Engineer: The starting design is a nanobody against a nuclear transport factor 2 family protein from Cytophagales.

Target: MKTNILTLAMSLLLATACQAQSNKEEKLVKQVIMNFSSFGDQQDADGLDKLLDANFRIVMNQLFGSKEVSVMDKTTYLEKIRTKEFGGDKREVKIQNLQIDGKTALARVTLKGTKMTMVSMLQLIKNHAGHWQLVSDLPTIL

Nanobody: QVQLQESGGGLVQAGGSLRLSCAASGNPFALYIVGWYRQAPGKEREFVAAIMGKRLTFYADSVKGRFTISRDNAKNTVYLQMNSLKPEDTAVYYCASLSHGYWGQGTQVTVSS

A model of the two together, with the target as the first chain:
Amino acid sequence: MKTNILTLAMSLLLATACQAQSNKEEKLVKQVIMNFSSFGDQQDADGLDKLLDANFRIVMNQLFGSKEVSVMDKTTYLEKIRTKEFGGDKREVKIQNLQIDGKTALARVTLKGTKMTMVSMLQLIKNHAGHWQLVSDLPTIL
Amino acid sequence: QVQLQESGGGLVQAGGSLRLSCAASGNPFALYIVGWYRQAPGKEREFVAAIMGKRLTFYADSVKGRFTISRDNAKNTVYLQMNSLKPEDTAVYYCASLSHGYWGQGTQVTVSS
């Protein structure tokens, strides 16, 4: 059985190009996650503002034994960074799972700091301008 | 080593007020996330209130509107202001550093009718 060499070469080129694009997107998403942690540690609200979608929210589910689900929007989060209420730790970041599907991504991230350790389920979107931004954080505090 | 010290417990009539304090020594970040928990005789320990950072607060439904958790970073102390106390608030109250897993020894609050 002889395979058409031109057809195989075309298929291999397409597969290689898809993998290279996927690796590039993965690197970009990882960099956004690393910068999210770093700007939080530096208490750099202006840096965070550029990484966060306008609709960014933190969803806090039953933290500390509370029975509540509560939501913190982008404006409130940035204010807490600006006033130094949040951030100012030195966190080690471990991205444990990363899934990218087109213009959406999700990651499980461990943030080990001296103030606290968190496991965050992060959601990201690639906006119309082609930049990855965070849209959701669903933390568990350890 | 972090040590937590509760104070401010005591006996009070129903409708009265108390303020509990939780002071930490050692690690300056020990009070970044602080929770208050209480345990009445024969009951499981239950959540009362928590504070993360300066003003992010959480409350049990049974204490909302009556209790206020706050912090004074200059004194490295977290407070639980308890107003409109009821006999069912009678318990040993514990503060905990939730960020570091340390617990205080507890302070007794007794609310008489």
């Amino acid at each position: 059985m002889k395979t058409n060499i031109l057809t195989l070469a075309m298929s291999l080129l397409l597969a290689t190009a898809c993998q290279a694009q996927s690796n590039k997107e993965e690197k970009l998403v990882k960099q956004v996650i690393m910068n999210f942690s770093s700007f939080g540690d530096q208490q750099d609200a202006d840096g965070l503002d550029k990484l966060l979608d306008a609709n960014f929210r933190i969803v806090m589910n039953q933290l500390f034994g509370s029975k509540e689900v509560s939501v913190m929007d982008k404006t409130t989060y940035l204010e807490k960074i600006r006033t130094k209420e949040f951030g100012g730790d030195k966190r080690e970041v471990k991205i444990q799972n990363l899934q990218i599907d087109g213009k959406t991504a999700l990651a499980r991230v461990t943030l080990k700091g001296t103030k606290m350790t968190m496991v965050s389920m992060l959601q990201l979107i690639k906006n119309h301008a082609g930049h990855w931004q965070l849209v959701s954080d669903l933390p568990t505090i350890l | 080593q972090v040590q937590l010290q509760e104070s401010g417990g005591g006996l009070v009539q129903a409708g009265g007020s108390l303020r509990l304090s939780c002071a930490a020594s050692g690690n300056p970040f020990a009070l970044y996330i602080v929770g208050w928990y209480r345990q009445a005789p024969g009951k499981e320990r239950e959540f009362v209130a928590a504070i993360m950072g300066k003003r992010l607060t959480f409350y049990a439904d049974s204490v909302k509107g009556r209790f206020t958790i706050s912090r004074d970073n200059a004194k490295n102390t977290v407070y639980l202001q308890m107003n409109s106390l009821k006999p069912e608030d009678t318990a040993v109250y514990y503060c905990a550093s939730l960020s570091h897993g340390y617990w205080g020894q507890g302070t007794q609050v007794t609310v008489s009718s």

How does it sit?

Analyst: Every structure and binding effect here is computed, not measured, and numbering is sequential along each chain. The binder's Ile33, Phe47, Ala50, Met52, Phe58 and Leu98 surround the target's Phe64, while binder Tyr37 hydrogen-bonds to its backbone. CDR2 also reaches target Met72, Glu85 and Phe86. CDR1 rests on target Lys115 and Met116, and CDR3 meets the backbone of target Thr114.

Engineer: The first round is G53A, in CDR2, where the glycine only grazes the target's Glu85. Is it likely to harm binding?

Analyst: No, it is likely beneficial. Ala53 rests against target Glu85 and Phe86, so its methyl probably fills a small gap. This becomes the running best, which each round edits and is compared with.

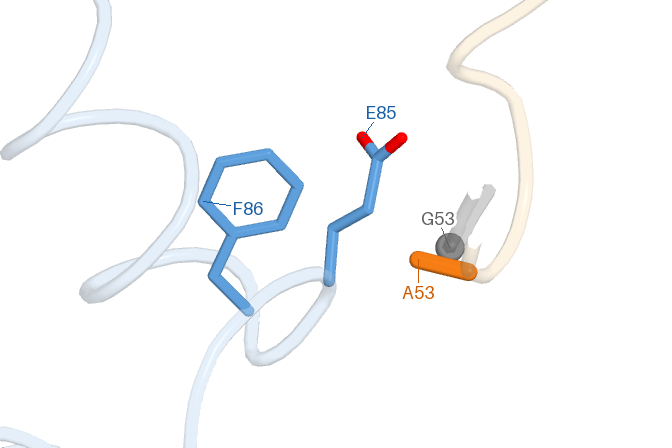
G53A beside target Glu85 and Phe86, with the old side chain gray, the new one orange and target residues blue. Only one of the repeated predictions is pictured each time, with dashes for its possible hydrogen bonds; some don't hold up in repeat predictions, and the text doesn't count them.

Engineer: Next come F29I, R55Y and S99G. In CDR1, Phe29 lies against target Thr114 and Lys115. In CDR2, Arg55 has a salt bridge and a backbone hydrogen bond with target Glu85. In CDR3, Ser99 brushes target Lys115. Is affinity expected to increase?

Analyst: No, a large decrease is expected, and no reliable binding arrangement emerges. Losing the salt bridge may contribute, but the edits can't be separated.

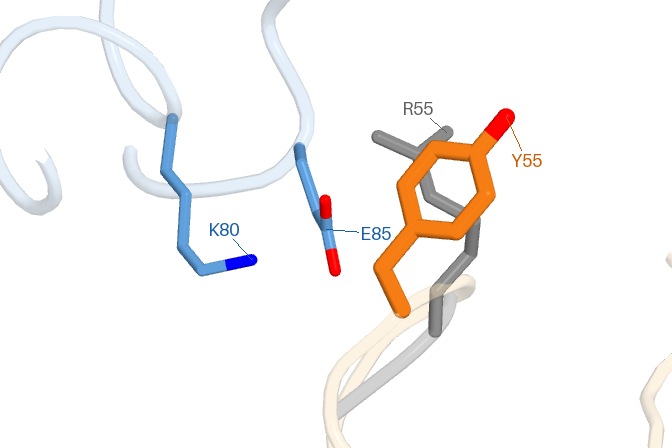
R55Y, overlaid on the earlier design's pose, with target Lys80 and Glu85.

Engineer: Should I expect a boost from I33V? This CDR1 isoleucine touches target Phe64 and Met116.

Analyst: No, expect a decline. Val33 keeps Phe64 but falls short of Met116. The binder's Met52 picks up that contact, apparently without making up for the shorter side chain.

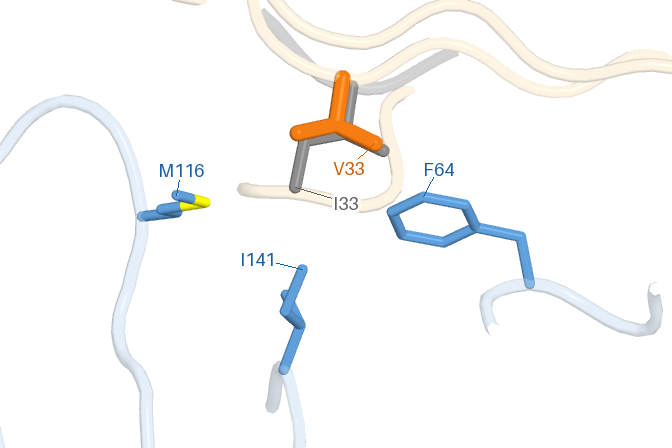
I33V with target Phe64, Met116 and Ile141.

Engineer: Take F29W, R55N and F58M. Phe29 and Arg55 sit as before, and Phe58, in CDR2, covers target Leu63, Phe64 and Ser66. Stronger or weaker candidate?

Analyst: Much weaker, by prediction, with no dependable placement on the target. A salt bridge and a flat packing surface go while position 29 grows, and any of these could matter.

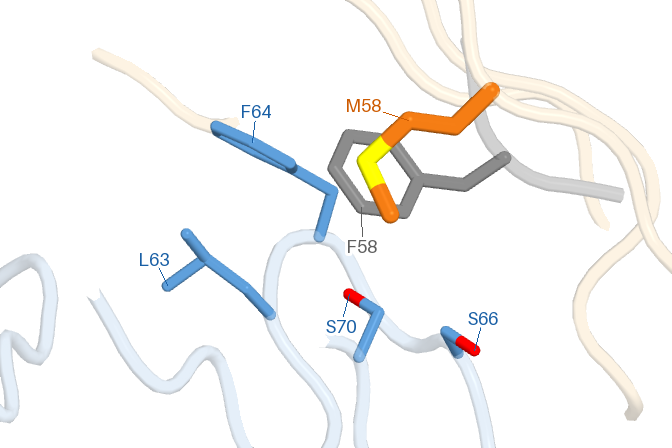
F58M with target Leu63, Phe64 and Ser66.

Engineer: I'm thinking about F29Y, L56M and L98G. Phe29 is still on target Thr114 and Lys115, CDR2's Leu56 meets target Met72, and CDR3's Leu98 meets target Phe64. Worth it?

Analyst: Probably not; binding is predicted to fall sharply. The complex is too uncertain to read contacts from. Glycine would remove some nonpolar cover from Phe64, though that is only one possible cause.

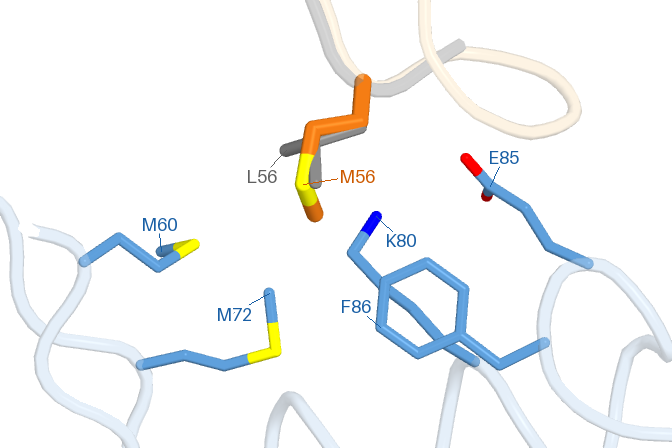
L56M, superimposed on the earlier design's pose, with target Met72, Lys80 and Phe86.

Engineer: Ala50, in CDR2, sits against the target's Phe64. Is A50I likely to be harmful?

Analyst: Yes, likely very harmful, and the binder finds no convincing fit. There may be room beside that ring for a methyl but not for a larger, branched side chain.

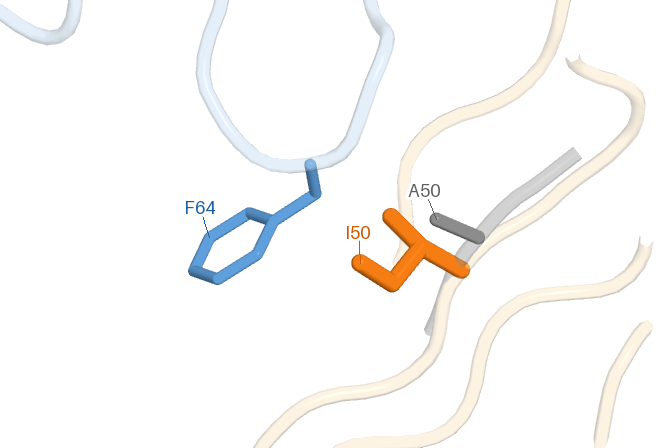
A50I next to target Phe64.

Engineer: Is F29D expected to raise affinity? It replaces the ring lying on target Thr114 and Lys115.

Analyst: Yes, a large increase is expected. Yet Asp29 only skims those residues, and binder Phe58 loses target Ser66, so the contacts don't explain it. A small polar group may suit this polar edge better than a hydrophobic ring. F29D joins G53A in the running best.

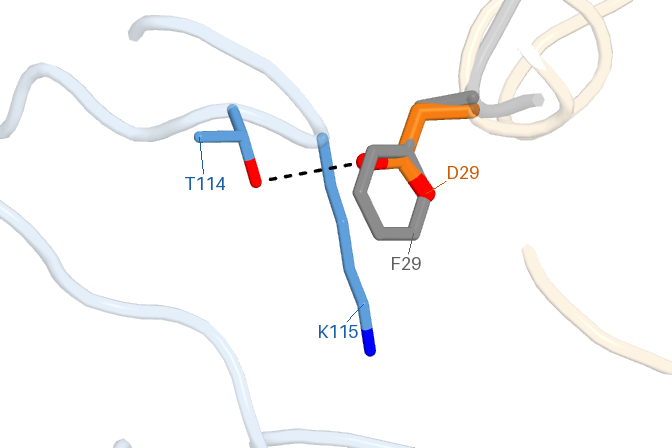
F29D with target Thr114 and Lys115.

Engineer: Now D29N, L56P and L98K. Asp29 skims target Thr114 and Lys115, Leu56 touches target Met72, and Leu98 touches target Phe64. Should I expect a boost?

Analyst: No, expect a steep decline, with no trustworthy complex. Proline could distort CDR2, and lysine would put a charge by a hydrophobic ring, but neither is tested alone.

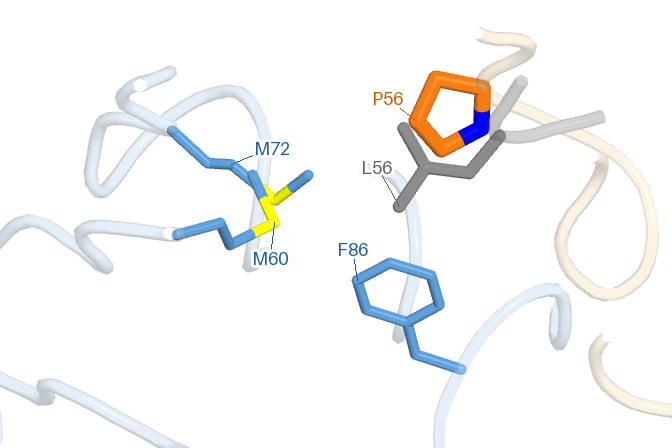
L56P with target Met72 and Phe86.

Engineer: Would F58V make a stronger or weaker candidate? Phe58 now rests on target Leu63 and Phe64.

Analyst: Far weaker, the prediction suggests. Val58 hardly reaches target Leu63, Phe64 or Ser66, and binder Leu56 comes off target Met72. In this setting, shrinking the ring seems to loosen CDR2's hydrophobic packing.

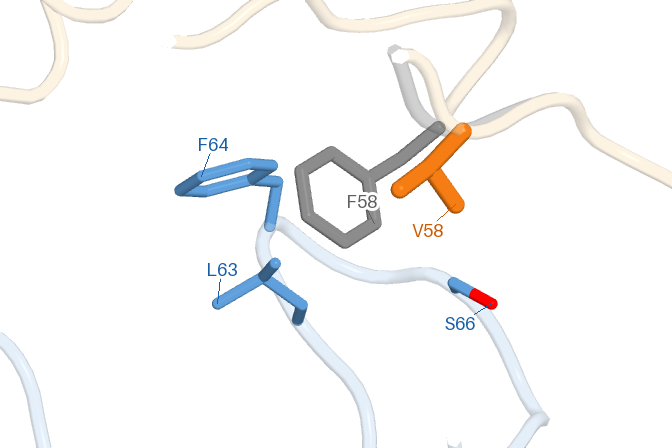
F58V with target Leu63, Phe64 and Ser66.

Engineer: What about L98V, shortening the leucine that touches target Phe64? Worth it?

Analyst: Not for binding; little change is expected. Val98 still touches Phe64, and binder Ser99 gains a hydrogen bond to the backbone of target Lys115. A smaller nonpolar residue appears adequate, but the running best stays.

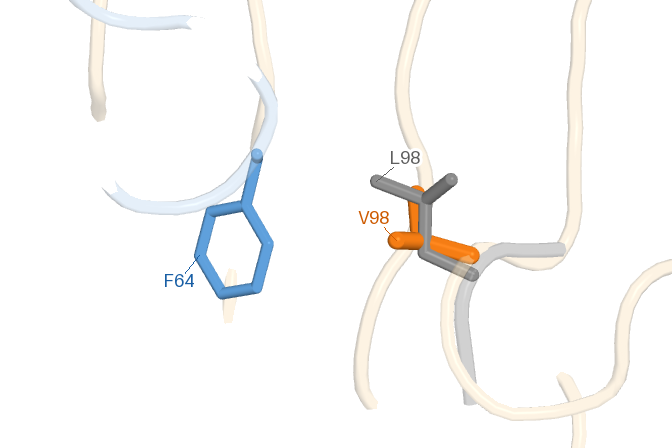
L98V beside target Phe64.

Engineer: Suppose L56F, F58V and L98V come together. Leu56 touches target Met72, Phe58 touches target Leu63 and Phe64, and Leu98 touches Phe64 too. Is that likely to hurt?

Analyst: No, it is likely beneficial. Phe56 spreads across target Leu63, Met72, Lys80 and Phe86, with a backbone hydrogen bond to Glu85. Val58 touches Phe64, while Val98 just brushes it and target Leu142. The binder's Ser99 and His100 engage target Lys115, although its Ala53, Lys54 and Arg55 give up some contact with target Glu85 and Phe86.

Since F58V alone is predicted to be very costly and L98V neutral, the new ring plausibly compensates for the lost one. L56F isn't tested alone, so the gain belongs to the combination. All three enter the running best.

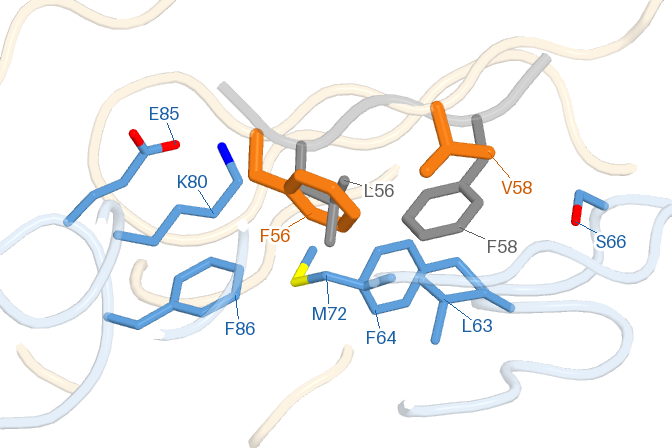
L56F and F58V with target Leu63, Phe64, Met72, Lys80 and Phe86.

Engineer: Phe56 now has those contacts with target Leu63, Met72, Lys80, Glu85 and Phe86. Is F56Y expected to increase affinity?

Analyst: No, essentially no change is expected. Tyr56 keeps them except for Leu63. The ring probably does the work, with the hydroxyl adding no evident benefit, so Phe56 stays.

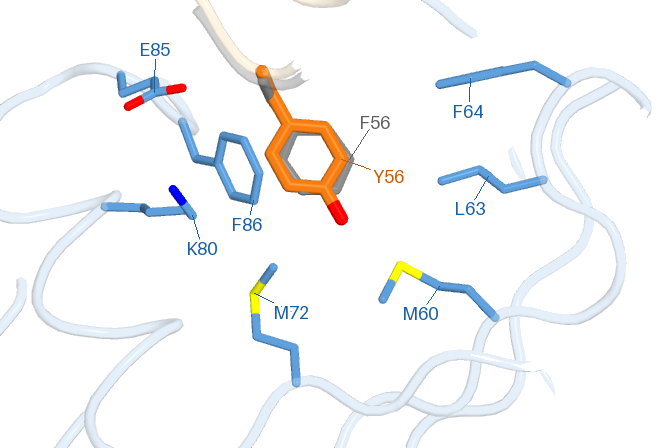
F56Y with target Leu63, Met72, Lys80 and Phe86.

Engineer: Should I expect a boost from F56D, replacing that same ring between target Met72, Lys80 and Phe86?

Analyst: No, expect a major decline, with no credible bound position. Despite the nearby lysine, this patch is largely nonpolar. Aspartate likely gives up the packing and is costly to bury.

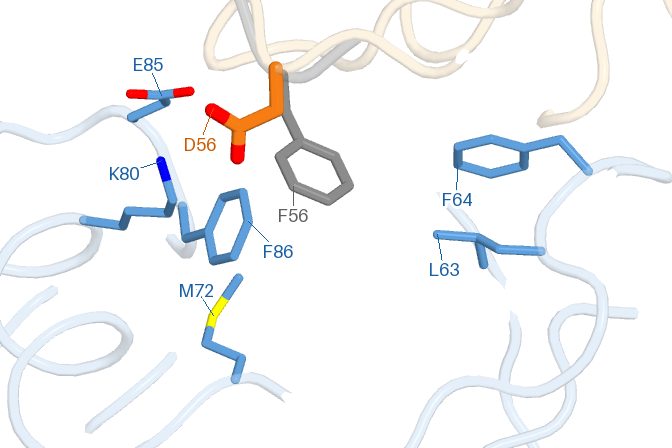
F56D, placed on the earlier design's pose, with target Met72, Lys80 and Phe86.

Engineer: Consider D29Q, M52F and F56M. In the running best, Asp29 lies against target Thr114 and Lys115, hydrogen-bonding to the threonine. CDR2's Met52 touches target Phe64, Phe86 and Met116, and Phe56 fills its patch. Stronger or weaker?

Analyst: Much weaker, as modelled. Gln29 loses the hydrogen bond, Phe52 misses Met116, and Met56 leaves target Leu63 and Met72. The binder's Lys54 and Arg55 regain target Glu85, but CDR3 loses its hydrogen bonds to Thr114 and Lys115. The extra Glu85 contact seems a poor trade, though no single edit can be blamed.

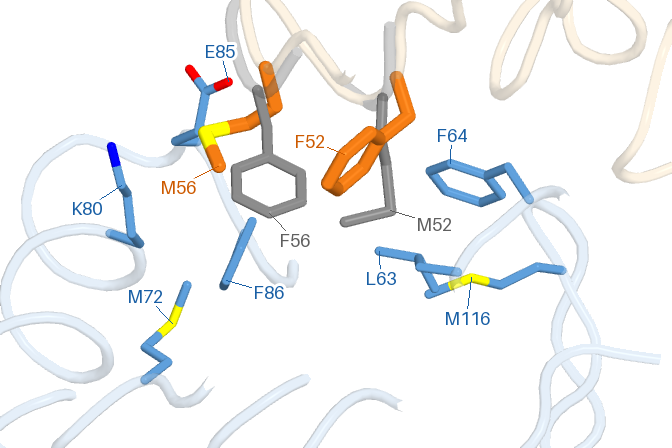
F56M and M52F with target Phe64, Met72, Phe86 and Met116.

Engineer: How about Y32W, I33M and A53R? CDR1's Tyr32 rests on target Lys115 and Met116, Ile33 on target Phe64, Met116 and Ile141, and Ala53 on target Glu85. Worth it?

Analyst: Probably not; a large drop in binding is predicted. Trp32 and Met33 keep the same partners, and Arg53 hydrogen-bonds to the backbone of target Glu85 and Gly87. Binder Asp29 gains a salt bridge to Lys115 but leaves Thr114, and Ser99 loses its hydrogen bond. The bulkier residues may shift the loops, but the contacts don't settle the cause.

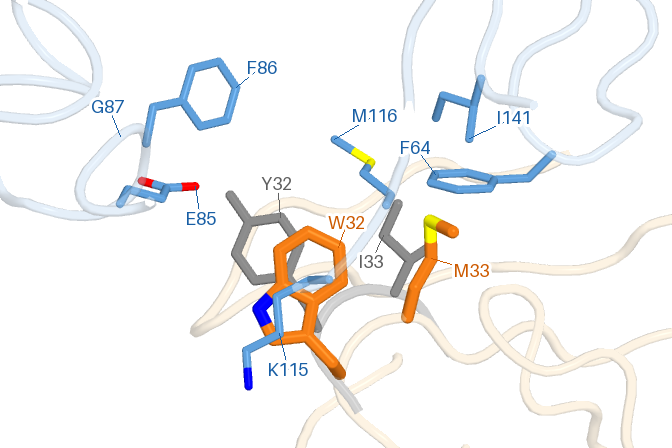
I33M and Y32W with target Phe64, Lys115, Met116 and Ile141.

Engineer: Are D29A, Y32T and F56W likely to be harmful? Asp29 bonds to target Thr114, Tyr32 covers target Lys115 and Met116, and Phe56 nests by target Met72 and Phe86.

Analyst: Yes, likely very harmful, and the binding geometry is unresolved. The CDR1 edits remove a polar group and a ring, while tryptophan may be too large for its site. Their shares are unknown.

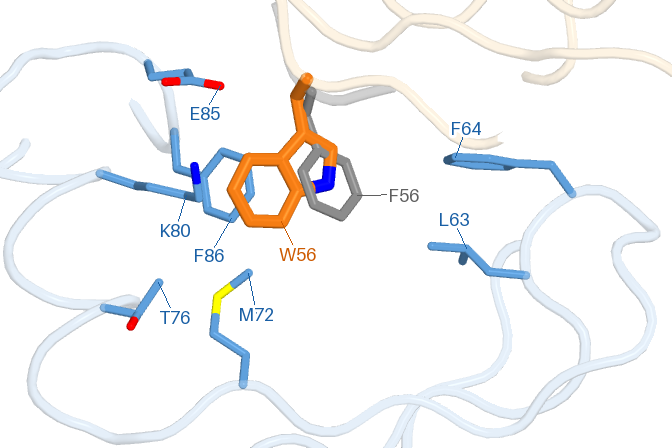
F56W, overlaid on the earlier design's pose, with target Met72, Lys80 and Phe86.

Engineer: Is D29N alone expected to increase affinity? Asp29 has its hydrogen bond to target Thr114 and its contact with Lys115.

Analyst: No, about the same affinity is expected. Asn29 keeps both, suggesting that size and polarity matter more than charge. It also points to L56P or L98K as the likelier trouble in the earlier round with D29N. Asp29 stays.

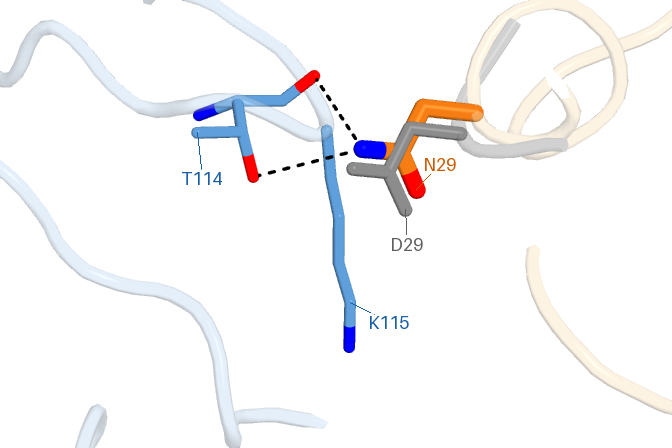
D29N with target Thr114 and Lys115.

Engineer: Which design comes out best overall?

Analyst: The one carrying F29D, G53A, L56F, F58V and L98V. It is predicted to bind far better than the start, with a confidently modelled interface.

Final sequence: QVQLQESGGGLVQAGGSLRLSCAASGNPDALYIVGWYRQAPGKEREFVAAIMAKRFTVYADSVKGRFTISRDNAKNTVYLQMNSLKPEDTAVYYCASVSHGYWGQGTQVTVSS

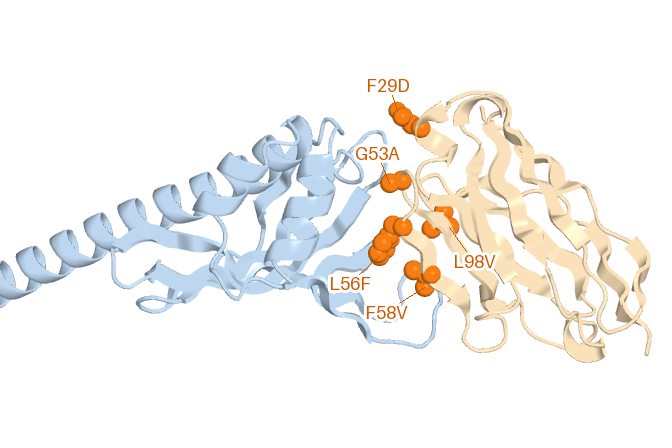
The final complex, with the target pale blue, the binder pale orange and side chains that differ from the start as orange spheres.

Engineer: So what does this target want from a binder?

Analyst: The predictions favor a close nonpolar fit around the target's Phe64. On the binder, that means a small Ala50 and the reach of Ile33, with Phe47, Met52 and the Tyr37 hydrogen bond retained. Position 98 accepts leucine or valine. They favor phenylalanine or tyrosine at binder position 56, against target Met72, Lys80 and Phe86, and alanine at 53 beside target Glu85. Along target Thr114 and Lys115, they favor aspartate or asparagine at binder position 29, with Tyr32, Ser99 and His100 holding that edge.

They argue against isoleucine's bulk at binder position 50, shortening Ile33, aspartate at 56, and shrinking Phe58 without an aromatic ring at 56.